An aspartate on a loop, two residues before a strand that begins with isoleucine and leucine, was the most distinctive feature of this site. The target was a bacterial DUF5678 domain-containing protein, and the binder was an 87-residue miniprotein.

Target: MKAIDMTPIIKKYPGYFVALSYDRKEVLGKGHTPEEALEEANKKGYKDPILTKIPNENRSYLLCSRLNSHT

Starting design: SLPPGQFLMAGMVQDKDGETYRYALYFEEELPNGNLLLKLFVADEKVKNKEIDESQALEIVYLLVPPGTSREEIRRKAEKTVRKLIN

The two are predicted to dock like this:
């Protein structure tokens, strides 16, 4: 699996649910609830995006490390 | 209702090259509208436990399913998502 640098998304959307493209490079939707994030992506025509939860900016750097290790 | 963090199921999925990955699915939360939020972990085949924790996971993502979604339909959705993640 290729590692993806999630740092820009983590900085921009702390505490949000985000719907991502399959390559995880594009945020297709965001929201404070899973439904909001998915609905925004669905309105753009993306029916089955990758759903994830972004940690708050004061959260452990371990989560950021793991996300970066997947790039 | 299920307790948060409840283990639901596990399985294995092969990527396009025949490499095997394990997944585990957990109940995360029932939302106010009745939808269920599930947490999906993906790990290397060498992780032998059915349950996978965050330290063992290569990917952690979520699934949203309507109330009344069958166990078999949940499994199909989870494995489809794993195939997207590993390919």

All structures and binding outcomes here were computed, and none was measured. Each step changed the binder and was compared with the template, the best design up to that point.

The first step changed leucine 58 to arginine, glutamate 59 to lysine and valine 61 to isoleucine, all on the binder's fourth strand. Leu58 had contacted the target's Met1 and His70, Glu59 its Met1 and Arg24, and Val61 its Ile50. The takeaway was that predicted binding deteriorated sharply. The complex could not be modelled with confidence, though two new positive charges near the target's Arg24 may have been repelled.

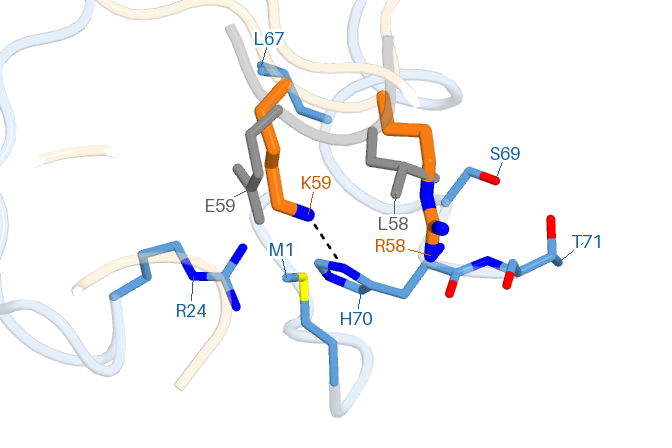
Glutamate 59 to lysine and leucine 58 to arginine, with old side chains gray, new ones orange, and target residues including Met1, Arg24 and His70 blue. Dashes in these pictures mark polar contacts in a single prediction; the description keeps to bonds found in a majority of the models.

Next came leucine 37 to valine, on the third strand, and leucine 58 to glutamine. These leucines had rested against the target's Phe17 and Pro34, and its Met1 and His70, respectively. The pair was likely a setback for binding. Val37 kept only Pro34 and Gln58 only Met1, suggesting that a shorter side chain and a polar one covered these surfaces less well.

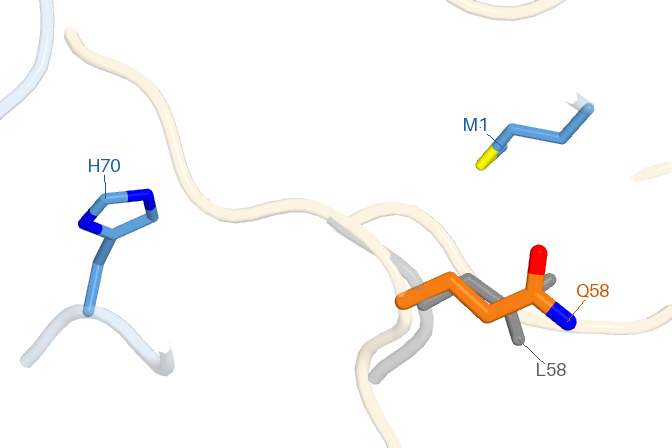
Leucine 58 to glutamine, beside the target's Met1 and His70.

Tyrosine 21 to aspartate, on the second strand, was paired with glutamate 54 to aspartate, in a loop. Tyr21 had lain against the target's Met1, and Glu54 had a backbone hydrogen bond with its Arg66. The variant brought no predicted gain or loss and was not kept. Neither aspartate held a steady contact, so the old contacts seemed dispensable.

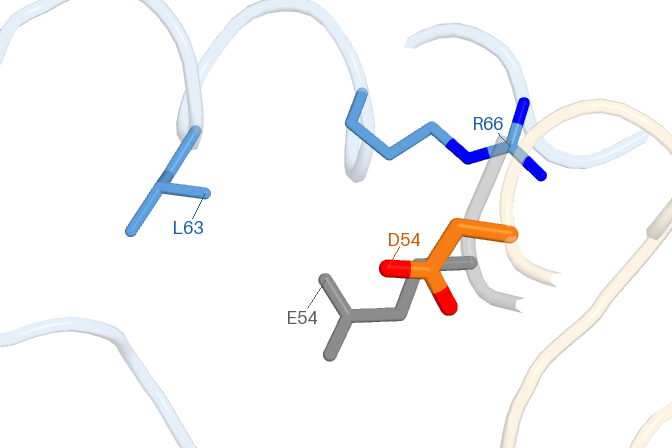
Glutamate 54 to aspartate, near the target's Leu63 and Arg66.

Glutamate 54 to aspartate, at the same Arg66 contact, was then examined with lysine 77 to glycine. Lys77, on the binder's helix, had formed a salt bridge with the target's Asp48. Predicted binding was diminished. Neither new residue engaged the target, and the binder's Lys80 and Lys84 also lost bonds to Asp48. Since Asp54 had been tolerated before, glycine was the likelier cause, removing a charge and perhaps loosening the helix.

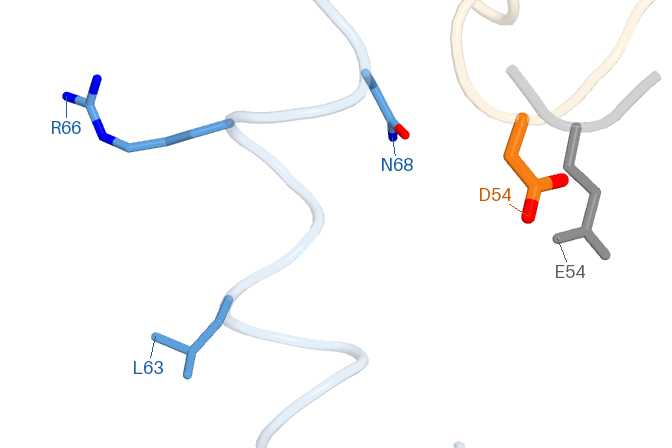
Glutamate 54 to aspartate, with the target's Leu63, Arg66 and Asn68.

The fifth step took leucine 37 to phenylalanine, at the target's Phe17 and Pro34, and leucine 58 to phenylalanine, at its Met1 and His70. The upshot was a steep fall in predicted binding. Phe37 kept both partners, but Phe58 only grazed Met1 and the binder shifted. The rings were probably too bulky for the original fit.

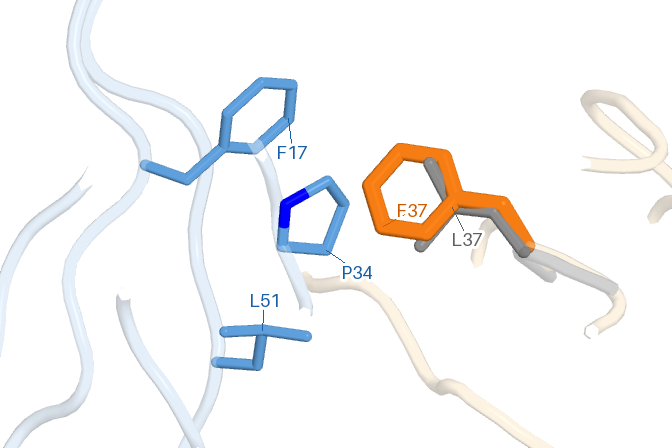
Leucine 37 to phenylalanine, among the target's Phe17, Pro34 and Leu51.

Asparagine 33 to serine and glutamate 59 to serine followed. Asn33, in a loop, had hydrogen-bonded to the target's Glu35, while Glu59 had touched its Met1 and formed a salt bridge with its Arg24. This was likely an improvement in binding, and it became the template. Ser33 kept the hydrogen bond, Ser59 merely brushed its neighbours, and the binder's Leu64 gained contact with the target's Pro34. Smaller side chains may have let the surfaces settle together.

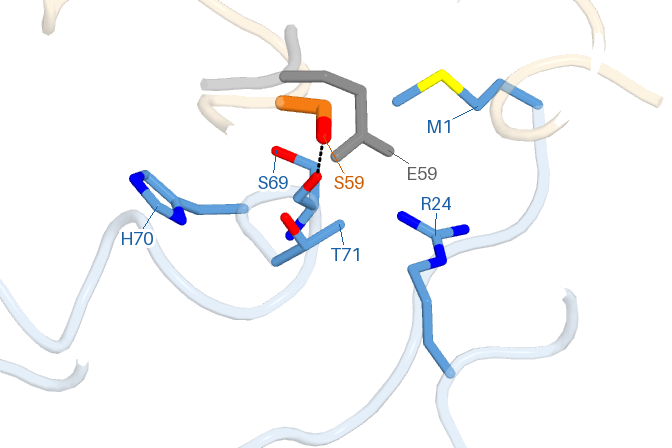
Glutamate 59 to serine, near the target's Met1, Arg24 and His70.

The next step combined leucine 58 to tryptophan with valine 61 to serine. Leu58 had leaned on the target's Met1, and Val61 on its Ile50. The variant was predicted to bind worse and was dropped. Trp58 reached Met1 and His70, but the binder's Tyr21 lost Met1, and Ser61 scarcely met Ile50. Weaker nonpolar cover on the target's strand was a plausible cost.

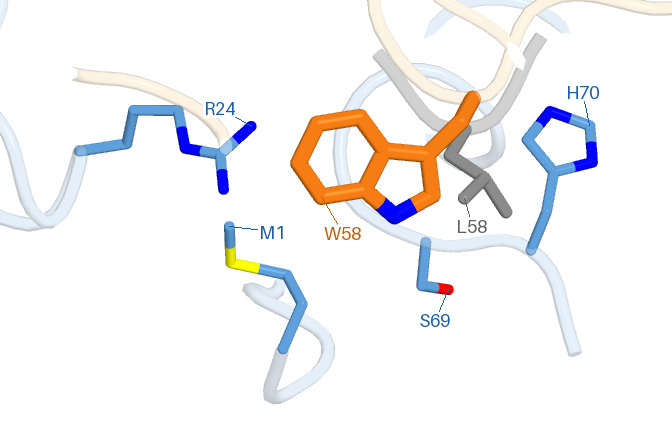
Leucine 58 to tryptophan, with the target's Met1, Arg24 and His70.

Glutamate 54 to aspartate, alanine 57 to isoleucine and leucine 85 to histidine were examined together. Glu54 had skimmed the target's Leu63 and Arg66, Ala57 had no steady partner, and Leu85, on the helix, had sat against its Arg24 and Ile50. Modelled binding weakened. Asp54 and Ile57 made no lasting contact. His85 kept both partners, but its polar ring may have suited Ile50 less well.

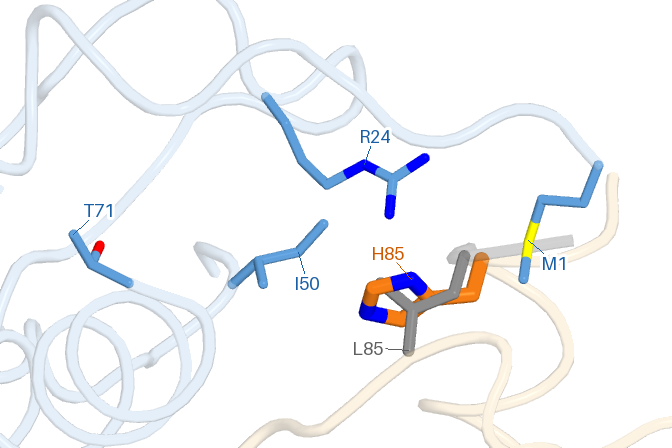
Leucine 85 to histidine, beside the target's Arg24 and Ile50.

Then came tyrosine 21 to phenylalanine and serine 55 to threonine. Tyr21 had touched the target's Met1 and hydrogen-bonded to its backbone, while Ser55, in a loop, had lightly met the target's Arg66. The takeaway was that predicted binding held steady, and the template stood. Phe21 still touched Met1 and Thr55 had no steady contact, so the tyrosine hydroxyl apparently mattered little.

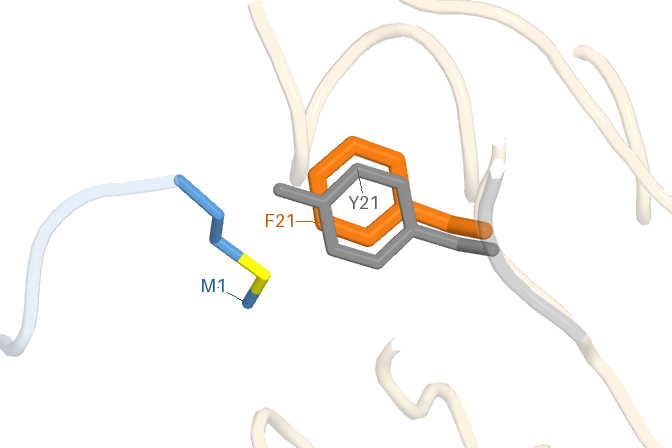
Tyrosine 21 to phenylalanine, next to the target's Met1.

The tenth step changed serine 33 to asparagine, serine 55 to alanine and serine 59 to glutamate. These serines had, in turn, bonded to the target's Glu35, grazed its Arg66, and brushed its Met1 and Arg24. The trio was likely a setback for binding. Asn33 kept the hydrogen bond, Ala55 had no partner, and Glu59 regained the Arg24 salt bridge. This supported the earlier pair of serines without separating their contributions.

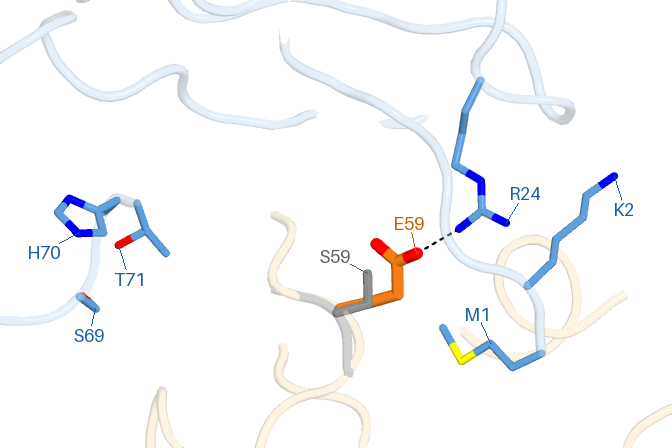
Serine 59 to glutamate, near the target's Met1, Lys2 and Arg24.

Leucine 37 to phenylalanine, at the target's Phe17 and Pro34, was next joined by tyrosine 62 to lysine. Tyr62, on the fourth strand, had paired backbone to backbone with the target's Leu51 and covered its Leu51, Thr52 and Lys53. The variant was dropped, with far worse predicted binding. Phe37 kept its partners and Lys62 held Leu51, but Thr52 and Lys53 were lost and the binder moved. Losing the broad ring and placing a charge near Lys53 could both have hurt, as could crowding from Phe37.

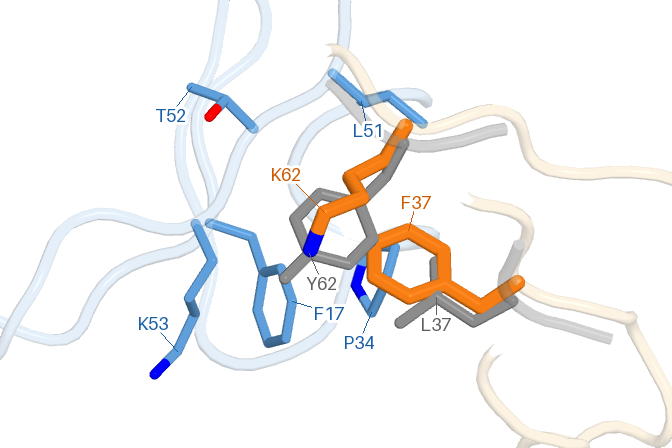
Tyrosine 62 to lysine and leucine 37 to phenylalanine, with the target's Phe17, Pro34, Leu51, Thr52 and Lys53.

Tyrosine 21 to phenylalanine, serine 59 to alanine and leucine 85 to glutamate were then examined. Tyr21 had held the target's Met1, Ser59 had skimmed its Met1 and Arg24, and Leu85 had covered its Arg24 and Ile50. Predicted binding was greatly diminished. Phe21 and Ala59 stayed near Met1, and Glu85 formed a salt bridge with Arg24, but the binder shifted and its residues 61, 84 and 85 all left Ile50. A charge beside that nonpolar residue was the likeliest cause.

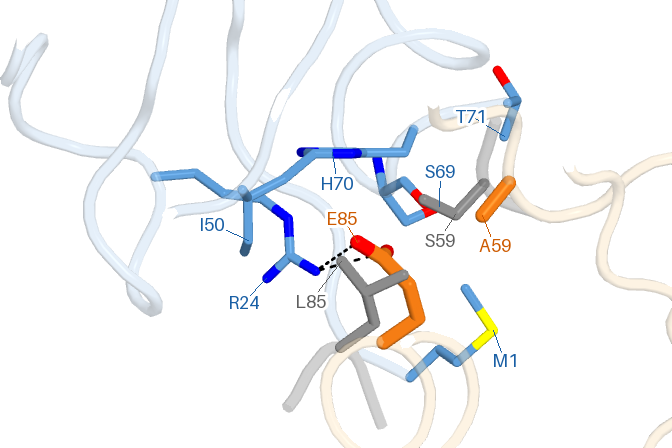
Leucine 85 to glutamate and serine 59 to alanine, around the target's Met1, Arg24 and Ile50.

Proline 3 to isoleucine, phenylalanine 41 to leucine and lysine 80 to arginine came next. Only Lys80, on the helix, had a steady contact, a salt bridge with the target's Asp48. The upshot was that predicted binding improved, and all three changes entered the template. Arg80 kept the bridge, while Ile3 and Leu41 stayed out of the interface. Arginine can grip a carboxylate with two hydrogen bonds, but the contacts did not explain the gain.

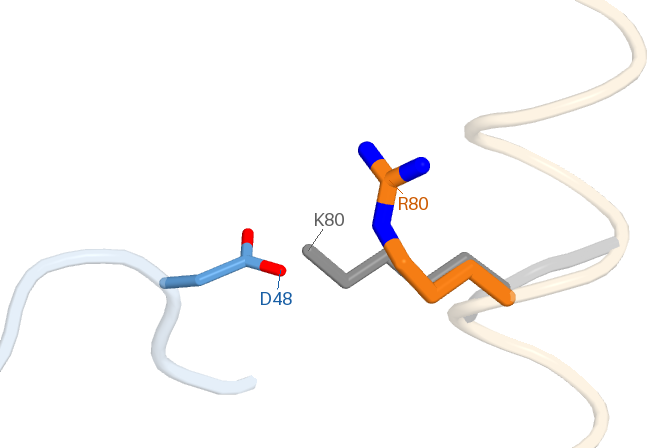
Lysine 80 to arginine, facing the target's Asp48.

Serine 59 to threonine and isoleucine 60 to leucine altered fourth-strand residues that had only grazed the target, the first at Met1 and Arg24 and the second at Thr52. For binding this was likely a wash, and it was not adopted. Thr59 settled against Met1 and Leu60 stayed marginal, suggesting some room for similar side chains.

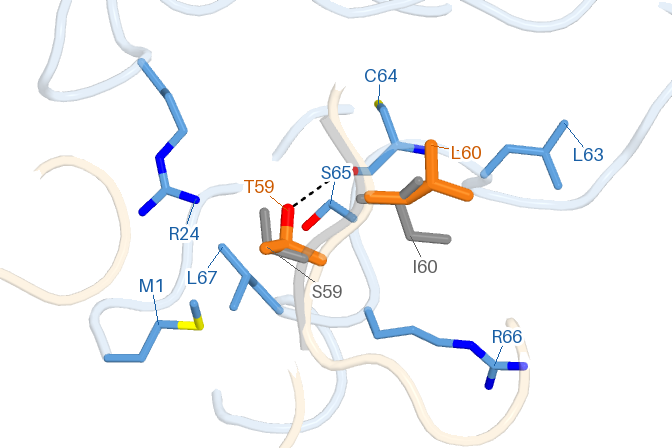
Serine 59 to threonine and isoleucine 60 to leucine, near the target's Met1, Arg24, Leu63 and Arg66.

Leucine 64 to phenylalanine was paired with isoleucine 86 to arginine. Leu64, on the fourth strand, had nestled against the target's Pro34, Glu35 and Leu38, while Ile86, on the helix, had just reached its Met1. The variant was predicted to bind much worse and was dropped. Phe64 kept all three partners and Arg86 had none, while hydrogen bonds to the target's Glu35 and Tyr22 disappeared elsewhere. The ring may have crowded the target's helix, or arginine may have disturbed the binder's own packing.

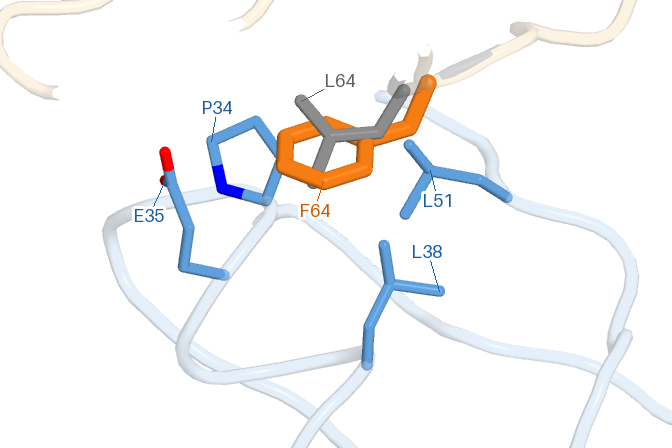
Leucine 64 to phenylalanine, against the target's Pro34, Glu35 and Leu38.

Threonine 81 to lysine and lysine 84 to isoleucine were examined on the helix. Thr81 had barely met the target's Ile50, while Lys84 had bonded to its Tyr22 and Asp48 and lain against Tyr22 and Ile50. Predicted binding was enhanced, and both changes were kept. Lys81 formed a salt bridge with Asp48 and hydrogen bonds to the target's backbone at Asp48 and Pro49, while the binder's Lys77 lost its bridge. Ile84 covered Tyr22 and Ile50. The pair seemed to divide the work, with charge facing the loop and hydrocarbon facing the nonpolar patch.

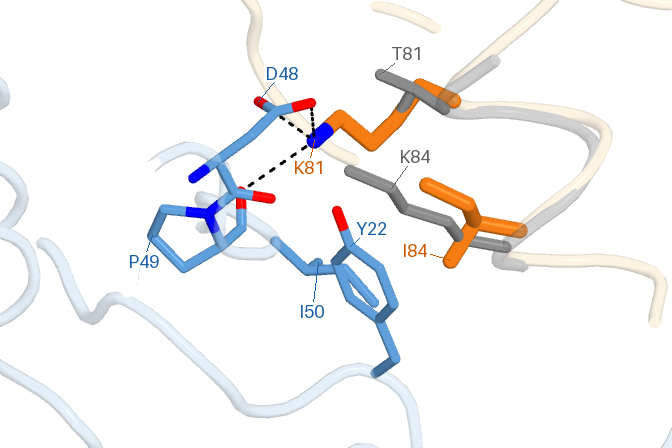
Lysine 84 to isoleucine and threonine 81 to lysine, with the target's Tyr22, Asp48, Pro49 and Ile50.

That design was the best overall, with a confidently modelled interface and far better predicted binding than the start. It carried Ile3, Ser33, Leu41, Ser59, Arg80, Lys81 and Ile84.

Final design: SLIPGQFLMAGMVQDKDGETYRYALYFEEELPSGNLLLKLLVADEKVKNKEIDESQALSIVYLLVPPGTSREEIRRKAERKVRILIN

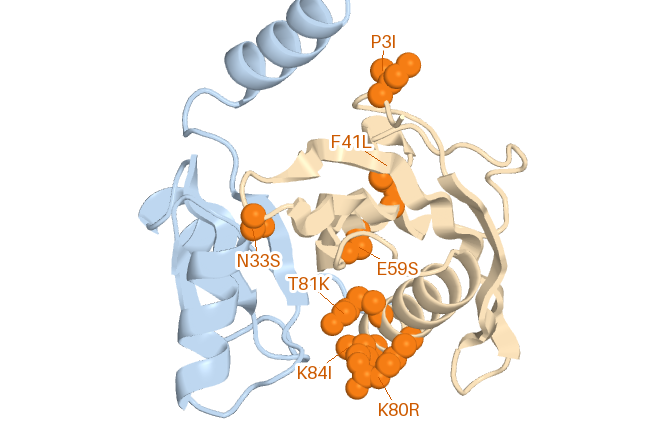
The final complex, with the target pale blue, the binder pale orange and side chains that differ from the start as orange spheres.

The predictions favored a binder that paired its strand with the target's Leu51 through Tyr62, offered Arg80 and Lys81 to the target's Asp48, and covered its Ile50 with nonpolar Val61, Ile84 and Leu85. They also favored leucines at binder positions 37, 58 and 64, facing the target's Phe17 and Pro34, its Met1, and its Glu35 and Leu38, with serines at 33 and 59. Binder positions 21 and 54 looked tolerant. Because changes always came in groups, the warnings applied to combinations. These argued against aromatic rings in place of those leucines, polar residues at 61 or 85, lysine at 62, glycine at 77, and trading nonpolar contact for a salt bridge with the target's Arg24.